Design review of an antibody Fv against thioredoxin

The target is thioredoxin from Peptoclostridium acidaminophilum.

Target sequence: MSALLVEIDKDQFQAEVLEAEGYVLVDYFSDGCVPCKALMPDVEELAAKYEGKVAFRKFNTSSARRLAISQKILGLPTITLYKGGQKVEEVTKDDATRENIDAMIAKHVG

Starting heavy (HC) and light (LC) variable domains, each numbered sequentially: VH: EVTLKESGPALVKPTQTLTLTCTFSGFSLSIDDGNVGWIRQPPGKALEWLANILWNDEKEYNPSLKNRLTISKDTSKNQVVLTMTNMDPVDTATYYCARLLYQLFGVWGQGTMVTVSS VL: DIQMTQSPSSLSASVGDRVTITCLASEDISSILAWYQQKPGKAPKLLIYAADSLASGVPSRFSGSGSGTDYTLTISSLQPEDFATYYCQQVSSDALTFGGGTKVEIK

Predicted complex (target, then binder):
């Protein structure tokens, strides 16, 4: 895995997130979201920490607005943890911090 | 706090062009997911979507009205402008602008009543 | 365009009643549906998005359900402030369309 936080588009979302059997973390962002971009380096470091336990993906909601609604993503940034294609926990907006994301992942994967 | 306010003429004559301005505060069209849409409601009737303008200047129009509508923005003034050509008495309605969250109208203006009559 | 058919067009109910409003889409909209409340003389207010998710500040007596073409808004215990017209909206296609509305009157 040369790139640990992998960007996916709406055509990849079904297979990479909803049909995945294990843990997948999705970093939801938009082109206009300054806090999302500021958080990205922390998410990249967490992807390295949990390599082999959680697949890390990022998804741009600006280009797939209906998919964002279908996943119930209104506030950004939102970091959502999936297991077996089902949402298990997420953190949004001011709660989306490195510390809270790390705690969320550790709670579920150990 | 997000607020929006519609402005424009209360009365237009048939065949004239309607120009409405939405002035808003509490968000920006240029650096965030701040998008604006227009919806109208004839008296006693259902809501009808007209047009959206996105932060990246992408525009979406109701297909049945597309040839009559133009939407534009002035980001520095926090304004969105809707122009509708060839007005007819059936276009009499309250016109709303609203903040669009993806495809959802999350915060609405108070609306402005436009009457089209000879 | 996807047509949205709401029923009933109006209803009367007492405070405390359970109220159910339905919305039928002319084709599958994959739960990408919103509900709005409009009080007389006021602009609409977003209540529900994604068929079943409450918008911020919306009381828990409101709930949404459904899938495919069939969707329902429920008010579990009607309050005096719920006197309004309710609209569904599909956002699944590029042409956003609303239902015809359901007017809820307090007996």
């Amino acid at each position: 895995m040369s790139a640990l936080l992998v960007e996916i588009d709406k055509d990849q979302f079904q297979a990479e997130v909803l049909e995945a059997e294990g843990y997948v973390l999705v970093d939801y962002f938009s082109d206009g979201c300054v806090p999302c971009k500021a958080l990205m380096p922390d998410v990249e470091e967490l992807a390295a920490k949990y390599e082999g336990k959680v697949a890390f993906r990022k998804f741009n909601t600006s280009s797939a607005r209906r998919l964002a609604i279908s996943q119930k993503i209104l506030g950004l940034p939102t970091i959502t943890l999936y297991k077996g294609g089902q949402k298990v926990e997420e953190v949004t907006k001011d709660d989306a911090t490195r510390e809270n994301i790390d705690a969320m992942i550790a709670k579920h994967v150990g | 706090e997000v607020t929006l306010k519609e402005s424009g003429p209360a009365l237009v004559k048939p065949t004239q062009t309607l120009t409405l301005t939405c002035t808003f505060s509490g968000f920006s069209l240029s650096i965030d997911d701040g998008n604006v849409g227009w919806i109208r409601q004839p008296p006693g009737k259902a809501l009808e979507w007209l047009a959206n303008i996105l932060w990246n200047d992408e525009k979406e129009y109701n297909p049945s009205l597309k040839n009559r509508l133009t939407i534009s923005k002035d980001t520095s003034k926090n304004q969105v402008v809707l122009t509708m050509t060839n007005m007819d008495p059936v276009d009499t309605a309250t016109y709303y602008c609203a903040r669009l969250l993806y495809q959802l109208f999350g915060v609405w203006g108070q609306g402005t009543m436009v009457t089209v009559s000879s | 365009d996807i047509q949205m058919t709401q029923s009933p067009s109006s209803l009367s109910a007492s405070v405390g009643d359970r109220v159910t409003i339905t919305c039928l889409a002319s084709e599958d909209i994959s739960s990408i549906l919103a509900w709005y409340q409009q009080k007389p003389g006021k602009a609409p207010k977003l209540l529900i998005y994604a068929a079943d998710s409450l918008a911020s500040g919306v009381p828990s007596r409101f709930s949404g359900s459904g899938s495919g073409t069939d969707y329902t808004l429920t008010i579990s215990s009607l309050q005096p402030e719920d006197f309004a017209t309710y609209y569904c909206q599909q956002v699944s296609s590029d042409a956003l369309t609303f239902g015809g509305g359901t007017k809820v009157e307090i007996k």

Every structure and every shift in binding described here comes from prediction, not measurement.

Mutant 1. HC W55K and LC D94R are made in the starting design, where HC W55 rests against target D31 and LC D94 forms a salt bridge with target R66. In this mutant, the predicted interaction with the target is weakened, so the start remains the working design. The lysine pairs with target D31, but the new arginine gives up the R66 bridge and sits near target R65, while HC D32 approaches target D31. These like-charge pairings may outweigh the new salt bridge, though neither change is tested alone.

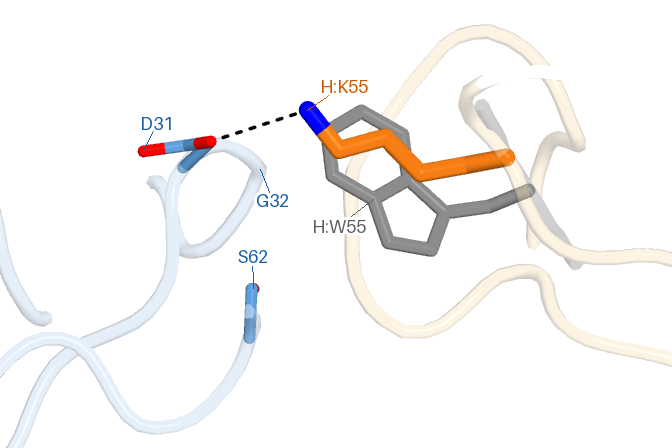
HC W55K beside target D31, G32 and S62, with the old side chain in gray, the new one in orange and target residues in blue. Throughout, dashed lines are the polar contacts of just the one model drawn; the text goes by what most predictions agree on, which may be fewer bonds.

Mutant 2. LC D52E lengthens the acid that pairs with target K72, and LC V91T adds a hydroxyl to a residue whose backbone hydrogen-bonds to target R66. The predicted affinity trails that of the working design by a wide margin, and both changes are dropped. The complex cannot be modelled reliably, so there are no contacts to explain the loss or assign it to either change.

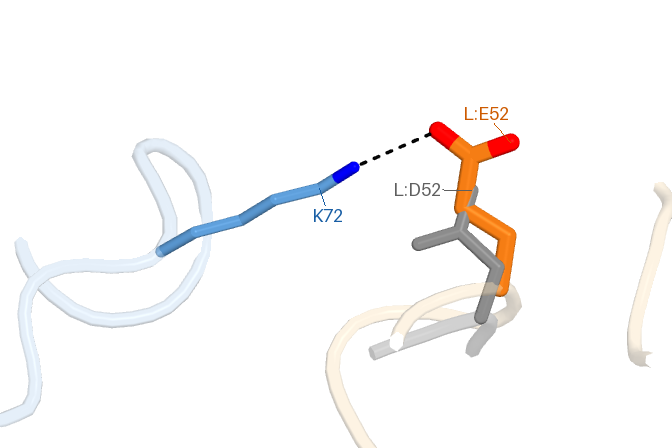
LC D52E shown with target K72.

Mutant 3. HC Y102Q is combined with LC S53I. The CDR-H3 tyrosine lies against target T61, R65, A68, I69 and L74, hydrogen-bonding to T61 and, through its backbone, to R65; the serine touches target K72. Against the working design, the pair is predicted to lose heavily on binding and is not kept. The glutamine retains the backbone bond, touches target I69 and L74, and bonds to the L74 backbone, while the isoleucine still meets target K72. Losing the ring's broad packing is a plausible cost, but its share cannot be separated here.

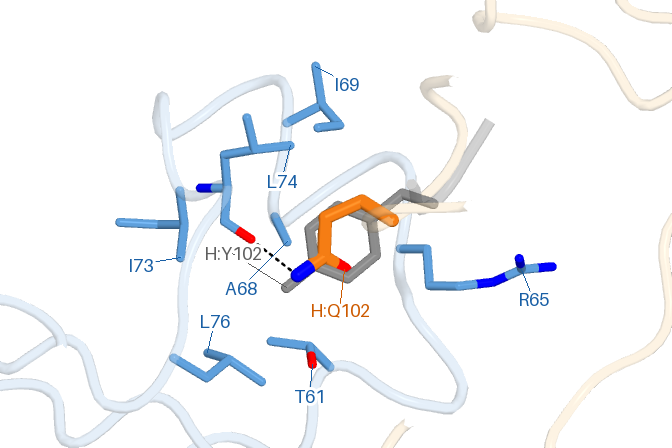
HC Y102Q among target T61, R65, A68, I69, I73, L74 and L76.

Mutant 4. LC S53I alone replaces the CDR-L2 serine that touches target K72. The computed verdict is strongly destabilizing for binding, and the serine stays. The isoleucine still contacts target K72 and HC L104 reaches target L74, but HC L54 leaves target R65 and HC Y102 loses its hydrogen bonds to target T61 and R65. A bulkier side chain here may shift how the whole Fv sits. Because this change suffices for a large loss, mutant 3 says little about HC Y102Q itself.

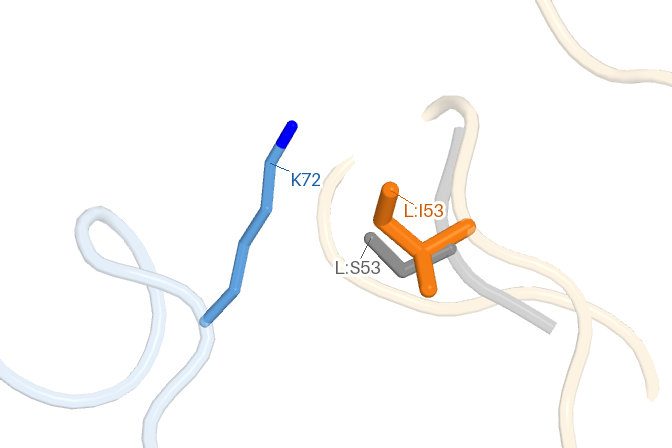
LC S53I shown with target K72.

Mutant 5. HC Q103Y replaces a CDR-H3 glutamine that hydrogen-bonds to target R65 and lies against R65 and I69. The predicted outcome for engagement of the target is an improvement, and the change enters the working design. The tyrosine keeps those contacts and adds packing and a hydrogen bond with target R66, while HC Y102 gains a bond to the backbone of target I73. A ring with a polar tip probably suits this helical patch, where arginines offer both flat surfaces and hydrogen-bond donors beside an isoleucine.

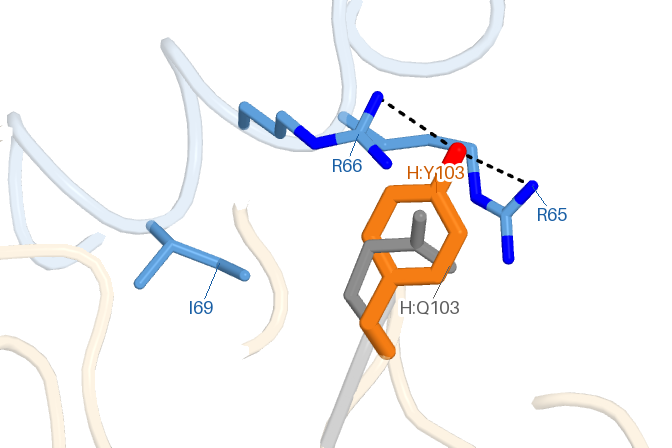
HC Q103Y beside target R65, R66 and I69.

Mutant 6. HC L100W enlarges a residue that only grazes target R65, and LC S53Y replaces the serine that now both touches and hydrogen-bonds to target K72. The pair is expected to weaken the complex greatly and is set aside. The tryptophan meets target R65, and the tyrosine lies against target K72 without the hydrogen bond. Target R65 switches its salt bridge from HC E60 to HC E58, and HC Y102 loses its bonds to target R65 and I73. As in mutant 4, bulk at LC 53 may disturb the seating of CDR-H3, although the tryptophan could contribute.

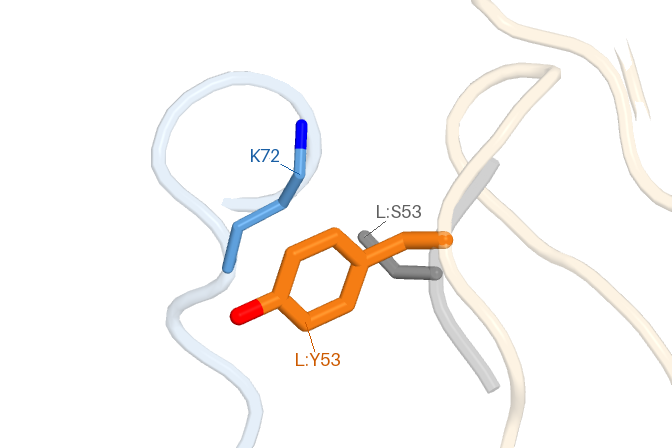
LC S53Y shown with target K72.

Mutant 7. HC I31H alters a CDR-H1 residue touching target G32, and LC S93D alters a CDR-L3 residue whose backbone bonds to target R66. In this mutant, the modelled interaction is roughly preserved, and the working design stays as it is. The histidine only brushes target G32, which gains a main-chain hydrogen bond with HC D32. The aspartate keeps the bond to target R66, probably because that bond needs no particular side chain.

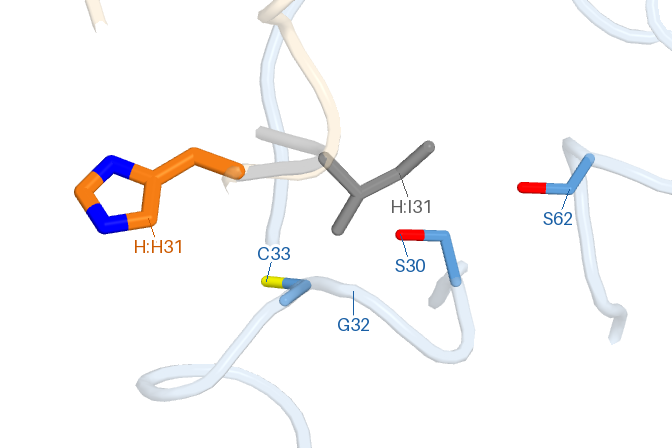
HC I31H near target S30, G32, C33 and S62.

Mutant 8. HC Y103W enlarges the ring lying against target R65, R66 and I69, while LC I32N puts an amide where isoleucine touches target I69 and S70. The computed affinity falls far below that of the working design, so neither is retained. No dependable binding arrangement emerges, leaving the cause uncertain. Tryptophan may fit poorly where tyrosine sits, but the asparagine also removes nonpolar surface from the same helix contact.

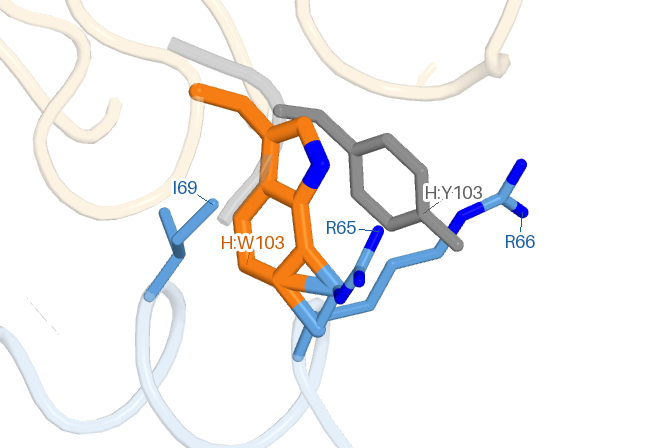
HC Y103W beside target R65, R66 and I69.

Mutant 9. LC I32D places an acid at the contact with target I69 and S70, and LC D52Q neutralizes the salt-bridge partner of target K72. Against the working design, the pair is predicted to roughly tie on binding and is not adopted. The aspartate makes only slight contact with target R66, as does the glutamine with target K72, and LC S53 loses its hydrogen bond to that lysine. Neither original side chain appears essential, although the changes could offset each other. This tolerance points tentatively toward LC V91T and HC Y103W as the costly changes in mutants 2 and 8.

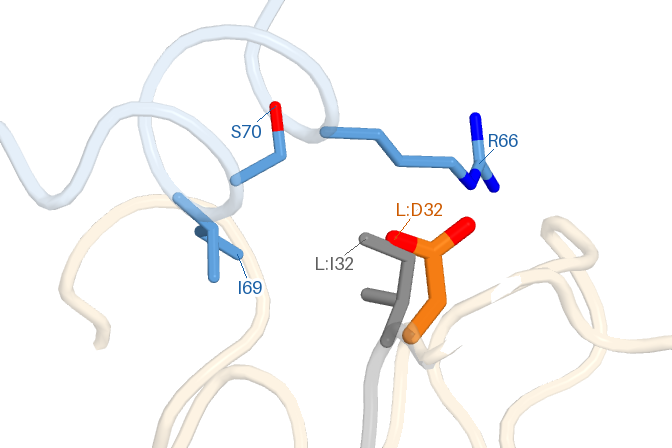
LC I32D near target R66, I69 and S70.

Mutant 10. HC L54F and HC W55Y alter neighbours in CDR-H2, where the leucine touches target R65 and the tryptophan touches target D31 and G32. The modelled outcome for engagement is an improvement, and both join the working design. The phenylalanine lies against target R65, while the tyrosine contacts target G32 and S62 and hydrogen-bonds to S62. HC E58 replaces HC E60 as the partner of target R65, and HC Y102 loses its backbone bond to that arginine. Aromatic packing on the arginine or the new serine contact could explain the gain; neither is isolated.

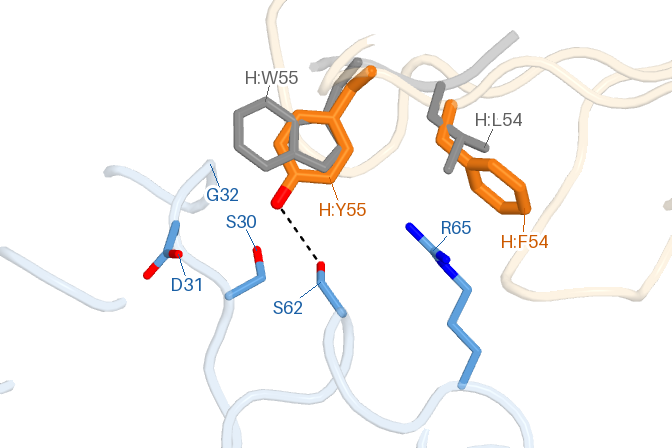
HC W55Y and HC L54F with target S30, D31, G32, S62 and R65.

Mutant 11. LC I32L reshapes a side chain now touching target R66 and I69, and LC A55M extends one with no consistent target contact. The pair is expected to strengthen the complex, and both are carried forward. The leucine keeps the same partners, while the methionine reaches target L74, which HC L101 no longer touches. HC Y102 also picks up packing against target I73. The flexible, nonpolar reach of methionine is a plausible source of the gain, but a better leucine fit may also matter.

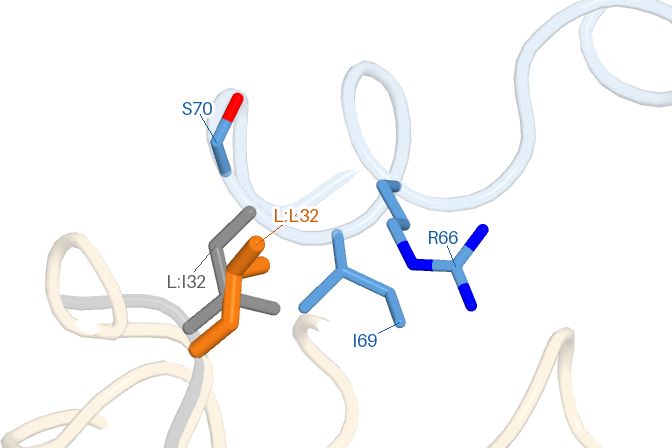
LC I32L near target R66, I69 and S70.

Mutant 12. HC Y55S removes the ring that contacts target G32 and S62, and LC D94L removes the acid paired with target R66. The computed verdict is about neutral for binding, and the working design is unchanged. Neither new side chain holds a lasting contact, but HC D32 now hydrogen-bonds to target S62 and the G32 backbone, which may compensate. The R66 salt bridge looks dispensable here, suggesting that the loss in mutant 1 involves more than its removal.

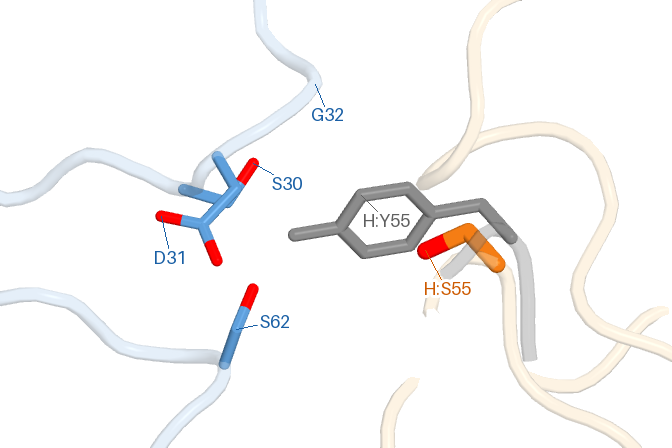
HC Y55S near target S30, D31, G32 and S62.

Mutant 13. HC F54Y adds a hydroxyl to the ring against target R65, and HC L104M replaces a leucine touching target I69. In this mutant, the predicted interaction is essentially preserved, and neither change is taken up. Both residues keep their partners, with some rearrangement around the target's G32 loop. These conservative replacements probably supply much the same packing.

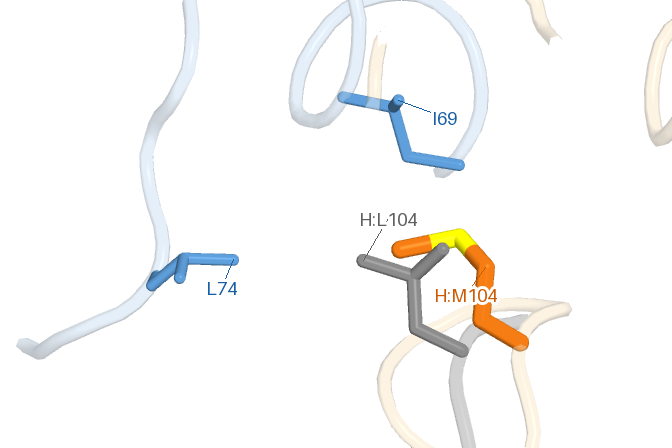
HC L104M beside target I69 and L74.

Mutant 14. HC S30R alters a residue with no stable target contact, and LC S92E alters one whose backbone bonds to target R66. The expected affinity about equals that of the working design, which again stands. The arginine finds no steady partner, the glutamate keeps the backbone bond, and HC D32 rearranges its bonds around target D31, G32 and S62. Neither added charge forms a salt bridge, which may be why little changes.

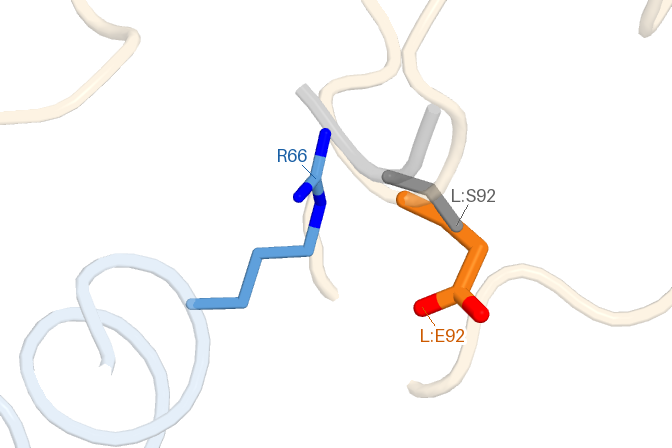
LC S92E shown with target R66.

The best design overall is mutant 11, which carries HC L54F, W55Y and Q103Y with LC I32L and A55M. It is predicted to bind far better than the start, and its interface is modelled with confidence.

Final sequence: VH: EVTLKESGPALVKPTQTLTLTCTFSGFSLSIDDGNVGWIRQPPGKALEWLANIFYNDEKEYNPSLKNRLTISKDTSKNQVVLTMTNMDPVDTATYYCARLLYYLFGVWGQGTMVTVSS VL: DIQMTQSPSSLSASVGDRVTITCLASEDISSLLAWYQQKPGKAPKLLIYAADSLMSGVPSRFSGSGSGTDYTLTISSLQPEDFATYYCQQVSSDALTFGGGTKVEIK

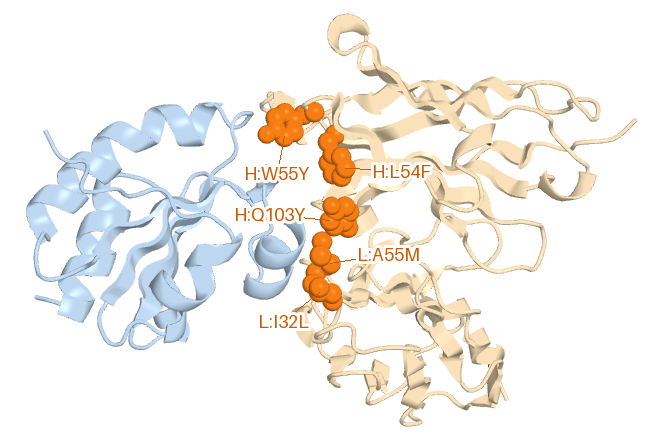
The whole final complex, with the target in pale blue, the binder in pale orange and side chains that differ from the start as orange spheres.

The predictions favor aromatic and nonpolar packing on the target helix bearing R65, R66 and I69. Tyrosine at HC 103 has the clearest support, as the only gain traced to a single change. Around it, they favor phenylalanine or tyrosine at HC 54 and accept leucine or methionine at HC 104. HC Y102 spans target T61 to I73 and is worth keeping, though it is never changed alone. HC Y55 by target S62 is favored together with HC F54, and LC M55 by target L74 together with LC L32.

Near target K72, the predictions favor a small serine at LC 53, apparently more for its size than its hydrogen bond. The backbone of LC 91 to 93 holds target R66, with acids tolerated at LC 92 and 93. HC E58, LC D52 and LC D94 complement target R65, K72 and R66 respectively, although the two LC salt bridges can each be lost in paired changes at little predicted cost. Above all, avoid bulk at LC 53. On the weaker evidence of pairs, also avoid tryptophan at HC 103, a positive charge at LC 94, and LC V91T combined with D52E.